# An antibody Fv against a Lactobacillaceae DUF2922 protein

The starting design is an antibody Fv that sits across a helix, neighbouring strands and a loop of its target, a DUF2922 domain-containing protein from Lactobacillaceae. The target sequence may be just one domain of that protein.

Target: MAKKVLKLVFKNAKEKSKMITIADPKEGLSKEVVQESMTKIAATKAFTKDEVVLYDSVDSAKYYTTQADEIFDNEAE

Starting design: VH: QVQLQESGPGLVKPSETLSLTCTVSGSSLDIYFWHWVRQPPGKGLEGLGVILPGGLPHYNSALMSRVTISKDNSKSQVSLKMSSLTAADTAVYYCARQHLPRGIDVWGQGTTVTVSS VL: DIQMTQSPSSLSASLGDRVTISCSASQGIDGDLNWYQQKPDGTVKLLIYYADDLESGVPSRFSGSGSGTDYTLTISSLQPEDIATYYCQQRNIIPYTFGGGTKLEIK

Computed backbone of the complex, before any changes:
Amino acid sequence: MAKKVLKLVFKNAKEKSKMITIADPKEGLSKEVVQESMTKIAATKAFTKDEVVLYDSVDSAKYYTTQADEIFDNEAE
Amino acid sequence: QVQLQESGPGLVKPSETLSLTCTVSGSSLDIYFWHWVRQPPGKGLEGLGVILPGGLPHYNSALMSRVTISKDNSKSQVSLKMSSLTAADTAVYYCARQHLPRGIDVWGQGTTVTVSS
Amino acid sequence: DIQMTQSPSSLSASLGDRVTISCSASQGIDGDLNWYQQKPDGTVKLLIYYADDLESGVPSRFSGSGSGTDYTLTISSLQPEDIATYYCQQRNIIPYTFGGGTKLEIK
Repeated sequence: MAKKVLKLVFKNAKEKSKMITIADPKEGLSKEVVQESMTKIAATKAFTKDEVVLYDSVDSAKYYTTQADEIFDNEAE
Repeated sequence: QVQLQESGPGLVKPSETLSLTCTVSGSSLDIYFWHWVRQPPGKGLEGLGVILPGGLPHYNSALMSRVTISKDNSKSQVSLKMSSLTAADTAVYYCARQHLPRGIDVWGQGTTVTVSS
Repeated sequence: DIQMTQSPSSLSASLGDRVTISCSASQGIDGDLNWYQQKPDGTVKLLIYYADDLESGVPSRFSGSGSGTDYTLTISSLQPEDIATYYCQQRNIIPYTFGGGTKLEIK
């Protein structure tokens, strides 16, 4: 069975990636819904760690799907 | 000061739908994550789901078919609906605010929900 | 979802004791681990975030450590007000998940 995660990718104020990862994302998410959520997170500029704004700009949103197709399984009897 | 107040029925029958409301004062809804967390009697905390800025929800995988979380910015309310209740859903239900970097920084007092015939 | 396993499930200790509570994740969580304190009246507060950062207003006797899958909460000198149940929570992947809790009592 395929496993899917949604990664919301931001850049911090030092241009390093900061991600929010969501397991088993809801089916049918639109670009508009995801982009609005990320834009609101980035707009605050108030969320810092060690004086670096963590969610400074929106970079991308990506699905990552992992699938394992069995060739054999010695424990299947 | 930020205050979160849960409200809803204290007693609900099996197979019915639970509807809870969290009224938020002293905080914007839009830039925080908002959680519902429950605790069955004598047991640990269980996250039910979260709603992100812009209204993007995500649910505990074991419960996702029965749970809906929404928010209404104009009423400063975060809502939980849970269908197909059983006795196992008896718990204290909390709403909670997440500060994105630090985690859940404000908790409601909790509201007790009993599912019984 | 990432499973969080706490040990012990309950603990009795004397005032002034050093107390440690362990939390283990089913996969690496890269230090995205929080500790919460739930008082007997049900109120919950954040103690530690990012494994070892102390929340404002939390006494310095509380500390956290760990990396990868294994994390620890330490109370250096147990005080009467530390009677509570302690929960870890991973914040690496949504949904964020809690450990089963550690109930701390004073002998």

All structures here are computed, and every statement about binding is a prediction drawn from a modelled interface, with nothing measured. H: and L: mark heavy- and light-chain residues, numbered sequentially along each chain; residues without a prefix belong to the target.

CDR-H1 and CDR-H2 lie against the helix carrying Ser37, Lys40 and Ile41. CDR-H1 and CDR-H3 surround the loop residue Phe47, while CDR-L2 meets nearby Lys49. CDR-L3 runs along the strand from Thr21 to Ala23, making backbone hydrogen bonds through L:Ile94. Each new design is built on, and compared with, the best so far, which I call the working design.

## The light-chain rim and the helix face

The first substitution is L:N92Y in CDR-L3, where the asparagine only grazes Thr21. Predicted affinity is essentially unchanged. Tyrosine makes the same glancing contact, so its ring apparently finds nothing to rest on, and the asparagine stays.

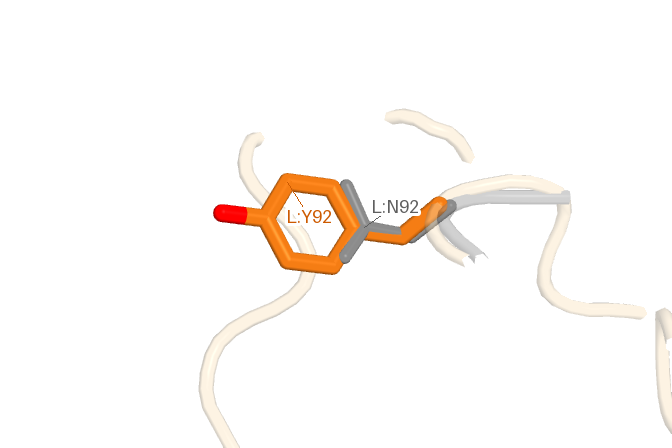
L:N92Y, with no target residue near enough to draw; in the close-ups the old side chain is gray, the new one orange and target residues blue. Throughout, dashed lines are the polar contacts of just the one model drawn; the text follows the consensus of the predictions, so the two can differ.

H:F33L replaces a CDR-H1 phenylalanine that rests against Ile41 on the helix. This is predicted to weaken binding. The model cannot place the variant reliably, so there are no new contacts to read. Leucine is still hydrophobic, but it may lack the reach and flat face needed here, and H:Phe33 is retained.

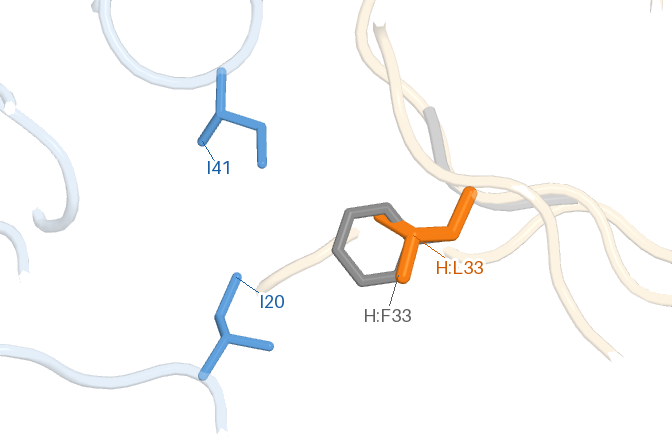
H:F33L beside target Ile20 and Ile41.

In CDR-H2, H:G54T adds a side chain where glycine just brushes Glu36 and Lys40. The modelled interface deteriorates sharply. No dependable pose emerges. One possibility is that threonine, which branches right next to the backbone, is awkward in a loop lying so near the helix. Glycine stays.

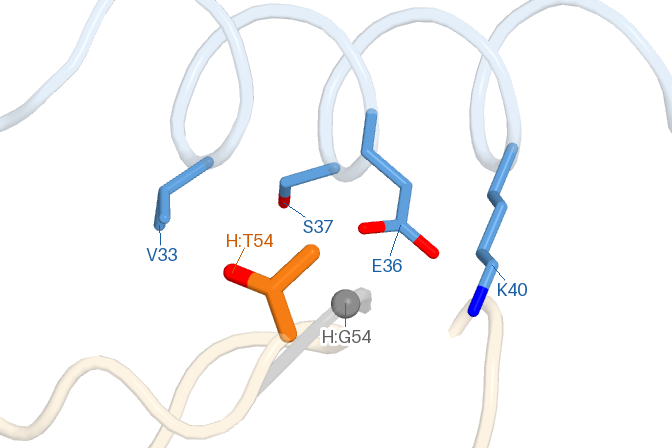
H:G54T with target Val33, Glu36, Ser37 and Lys40.

L:Y50W enlarges the CDR-L2 aromatic that lies against Lys49. It is expected neither to help nor to hurt. Tryptophan keeps the Lys49 contact and also reaches Leu54, but that extra touch seems to be worth little. Either ring can presumably cover the lysine's aliphatic stem, and the working design keeps tyrosine.

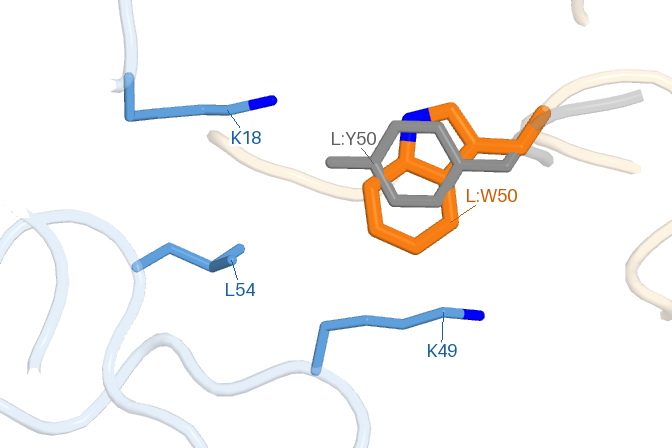
L:Y50W with target Lys18, Lys49 and Leu54.

The next design pairs H:L52T with H:G54R. The leucine lightly touches Leu8, Ile22 and Ser37, and the glycine skims Glu36 and Lys40. Predicted affinity is much lower, and the binding pose becomes uncertain. Threonine could remove useful hydrophobic bulk, or arginine could sit badly near the positive Lys40. Their effects cannot be separated, and neither is kept.

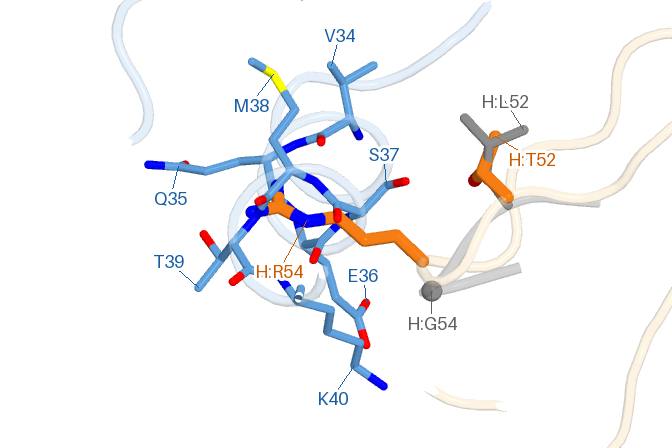
H:G54R and H:L52T laid onto the earlier design's pose, beside the target stretch from Val34 to Lys40.

## The strands and the adjoining helix

H:H58F changes a CDR-H2 histidine that contacts Ile22 and hydrogen-bonds to the backbone of Ala23. The substitution is predicted to strengthen binding. Phenylalanine gives up the hydrogen bond but lies against both Leu6 and Ile22, and H:Phe33 picks up a contact with Ile20. These strand residues form a greasy patch, so covering them with a nonpolar ring probably repays the lost polar bond. This becomes the working design.

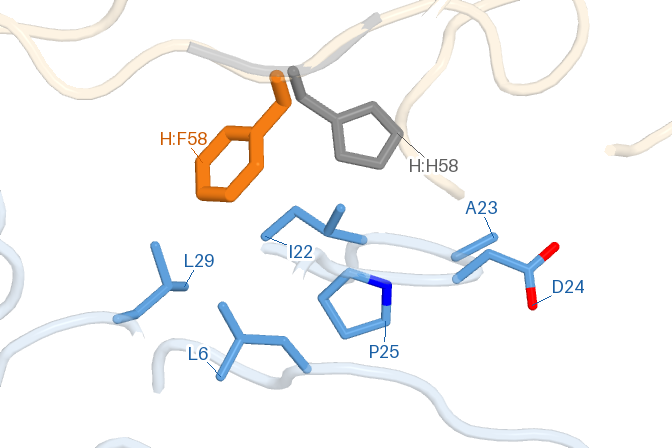
H:H58F with target Leu6, Ile22, Ala23 and their neighbours.

H:F33Y adds a hydroxyl to the ring that now contacts both Ile20 and Ile41. It is expected to hurt badly. Tyrosine only grazes the two isoleucines, and H:Tyr32 next door loses its contact with Phe47. The hydroxyl probably finds neither room nor a polar partner, displacing the loop. Together with the leucine result, this suggests a site selective for both shape and polarity, so phenylalanine remains.

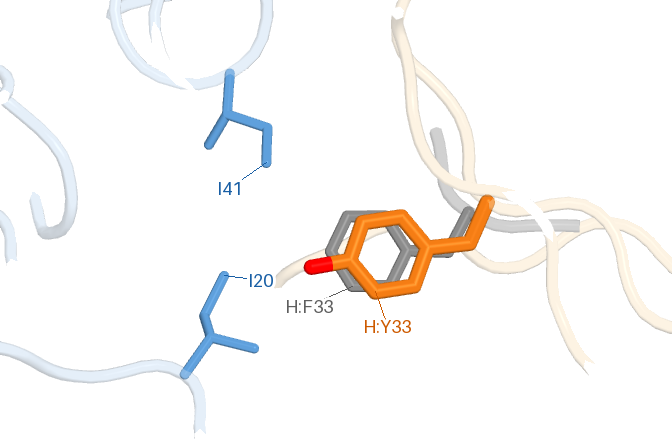
H:F33Y with target Ile20 and Ile41.

H:G54Q puts glutamine in place of the glycine, which in this working design just brushes Lys40. Predicted affinity stays about level. Glutamine settles against Glu36 and Ser37, and H:Ile31 gains a contact with Lys40, without any net benefit. The position can evidently take a side chain, perhaps one that is flexible, uncharged and unbranched near the backbone. The substitution is not carried forward.

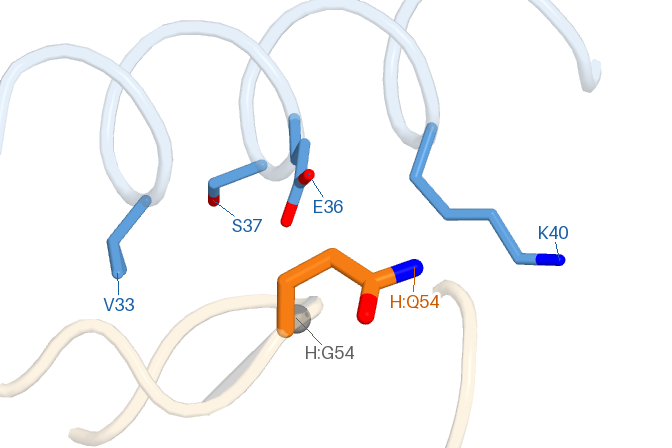
H:G54Q with target Val33, Glu36, Ser37 and Lys40.

## The heavy-chain loops between Val33 and Phe47

H:P53D and H:L100F come together. The proline lies against Lys40 and Ile41 and makes a backbone hydrogen bond to Ser37, while the CDR-H3 leucine contacts Phe47 and Tyr55. The pair is predicted to weaken binding greatly, and the model finds no convincing placement. Aspartate may bring charge too near Ile41 and loosen the loop, or phenylalanine may crowd the target's aromatics. Either could be responsible, and both are dropped.

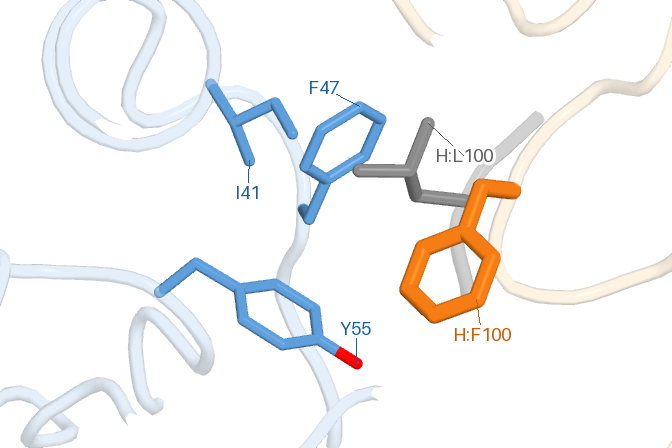
H:L100F with target Ile41, Phe47 and Tyr55.

Another design combines H:P53A, at the same helix-facing proline, with H:L56N, whose leucine covers Val33, Val34 and Ser37. The modelled interface deteriorates severely. The pose is too uncertain to interpret, but both substitutions remove nonpolar surface from the helix contact, and alanine also lacks proline's backbone restraint. That is a plausible explanation, though it singles out neither. The working design is unchanged.

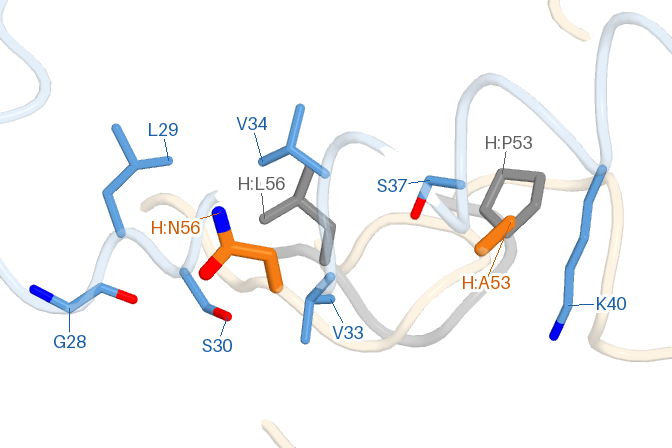
H:L56N and H:P53A with target residues including Val33, Val34, Ser37 and Lys40.

H:L56F alone swaps that leucine on Val33, Val34 and Ser37 for a larger hydrophobe. Predicted affinity is lower. Phenylalanine keeps those contacts and adds Leu29, so the contacts alone do not explain the loss. A rigid ring may simply fit the valines less comfortably than leucine, which stays.

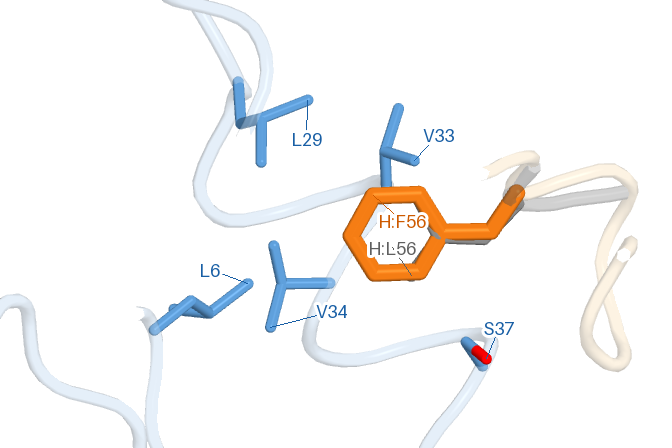
H:L56F with target Leu6, Leu29, Val33, Val34 and Ser37.

H:L100P is paired with L:D32E. The leucine contacts Phe47 and Tyr55, whereas the CDR-L1 aspartate has no consistent partner on the target. This time the modelled interface improves. Proline keeps Phe47 but lets go of Tyr55, and the longer glutamate just reaches Lys18. A proline beside H:Pro101 may stiffen CDR-H3 in a useful shape, and glutamate may bring its negative charge closer to the lysine. Neither can be credited alone, and both enter the working design.

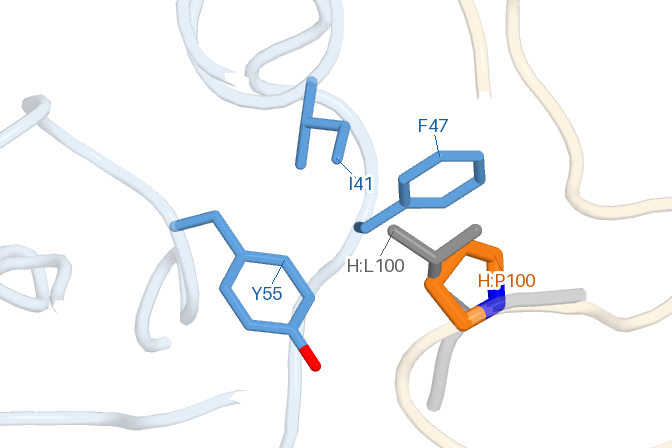
H:L100P with target Ile41, Phe47 and Tyr55.

Next come H:Y32F and H:G55D. The tyrosine rests on Phe47, and the glycine makes no lasting target contact. Together they are expected to help. Phenylalanine still rests on Phe47 and aspartate still has no steady partner, so the contacts offer no explanation. Removing the hydroxyl might suit the nonpolar surroundings, or aspartate might steady the CDR-H2 turn. Both are carried forward.

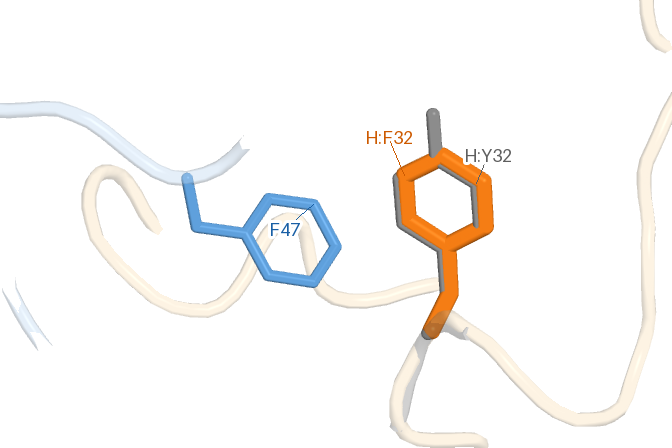
H:Y32F beside target Phe47.

## CDR-H2 and CDR-L3

H:G54P is combined with L:P95F. Here the glycine skims Val33, Ser37 and Lys40, and the light-chain proline lightly touches Ala23. The design is predicted to weaken binding. The new proline meets Glu36, Ser37 and Lys40, phenylalanine only grazes Ala23, and H:Ser61 gains a contact with Asp24. However, H:Leu56 loses Val34 and H:Pro101 loses Thr48. Adding or removing a proline can reshape a loop, so either substitution may have shifted the Fv. Neither is adopted.

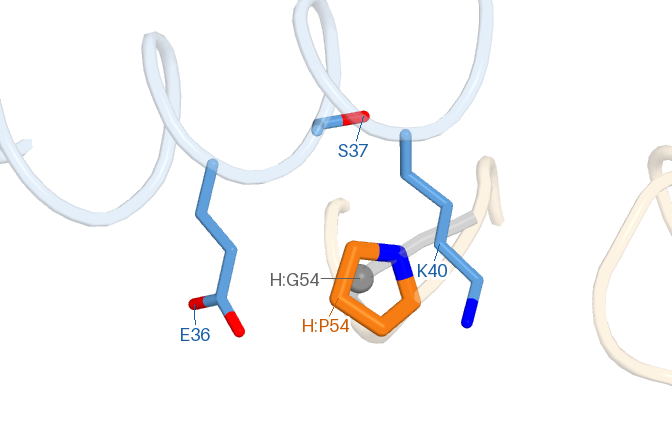
H:G54P with target Glu36, Ser37 and Lys40.

H:L56Y and H:P100A alter the leucine on Val33, Val34 and Ser37 and the proline on Phe47. Predicted affinity is far lower, with no trustworthy pose to inspect. A poor fit for tyrosine would agree with the earlier phenylalanine result at H:56, while alanine could relax CDR-H3 and cover less of Phe47. The share of each is unknown, and both are discarded.

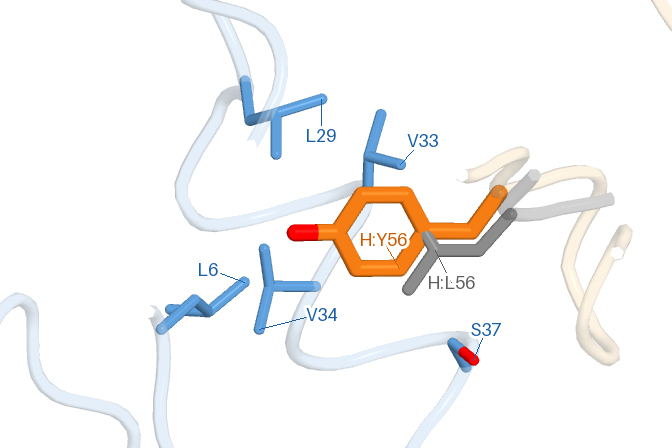
H:L56Y with target Leu6, Leu29, Val33, Val34 and Ser37.

L:I93V trims a CDR-L3 isoleucine lying against Thr21 and Ala23. The modelled interface is about as good as before. Valine keeps both contacts, suggesting that the extra carbon contributes little, and isoleucine remains in the working design.

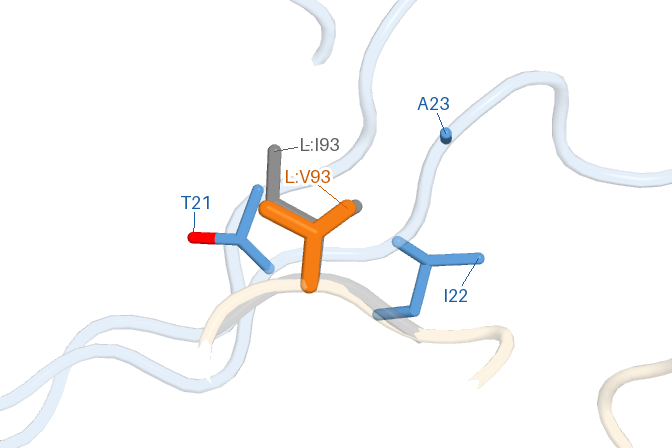
L:I93V with target Thr21, Ile22 and Ala23.

## What the target wants from a binder

The best design overall carries H:Y32F, H:G55D, H:H58F, H:L100P and L:D32E. Its predicted affinity is much higher than that of the starting design, and its interface is modelled with confidence.

Final design: VH: QVQLQESGPGLVKPSETLSLTCTVSGSSLDIFFWHWVRQPPGKGLEGLGVILPGDLPFYNSALMSRVTISKDNSKSQVSLKMSSLTAADTAVYYCARQHPPRGIDVWGQGTTVTVSS VL: DIQMTQSPSSLSASLGDRVTISCSASQGIDGELNWYQQKPDGTVKLLIYYADDLESGVPSRFSGSGSGTDYTLTISSLQPEDIATYYCQQRNIIPYTFGGGTKLEIK

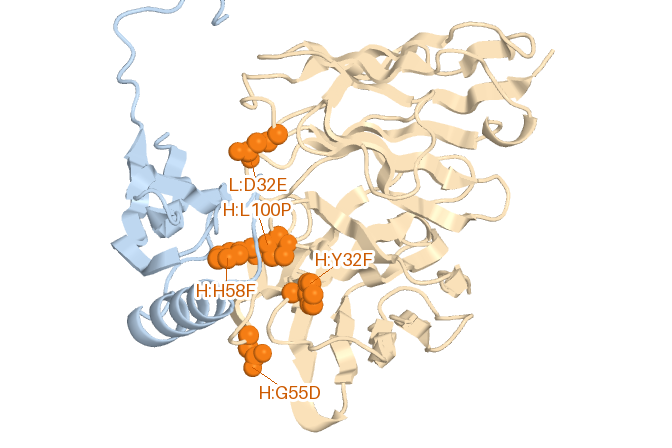
The whole final complex, with the target pale blue, the binder pale orange and side chains that differ from the start as orange spheres.

The predictions favor closely fitted nonpolar side chains across the strands and helix. The clearest cases are phenylalanine at H:33 against Ile20 and Ile41, phenylalanine at H:58 against Leu6 and Ile22, and leucine at H:56 against Val33 and Val34. H:Pro53 also looks worth keeping, although it is only ever replaced alongside another residue. Phe47 is enclosed by H:Ile31, H:Phe32, H:His99, H:Pro100 and H:Pro101, with the evidence for H:Phe32 and H:Pro100 likewise coming from paired substitutions.

Around this core, the model places acidic residues against target lysines: H:Asp30 with Lys40, L:Asp53 with Lys49 and L:Glu32 with Lys18, the last forming a salt bridge in the final complex. L:Ile94 holds the strand through backbone hydrogen bonds to Thr21 and Ala23. L:50, L:92 and L:93 tolerate the substitutions tried, without predicted gain.

The predictions argue against leucine or tyrosine at H:33, an aromatic ring at H:56 and threonine at H:54, where glycine or glutamine will do. Extra contacts alone are a poor guide on this target, which appears to reward side chains whose size and shape match its hydrophobic patches.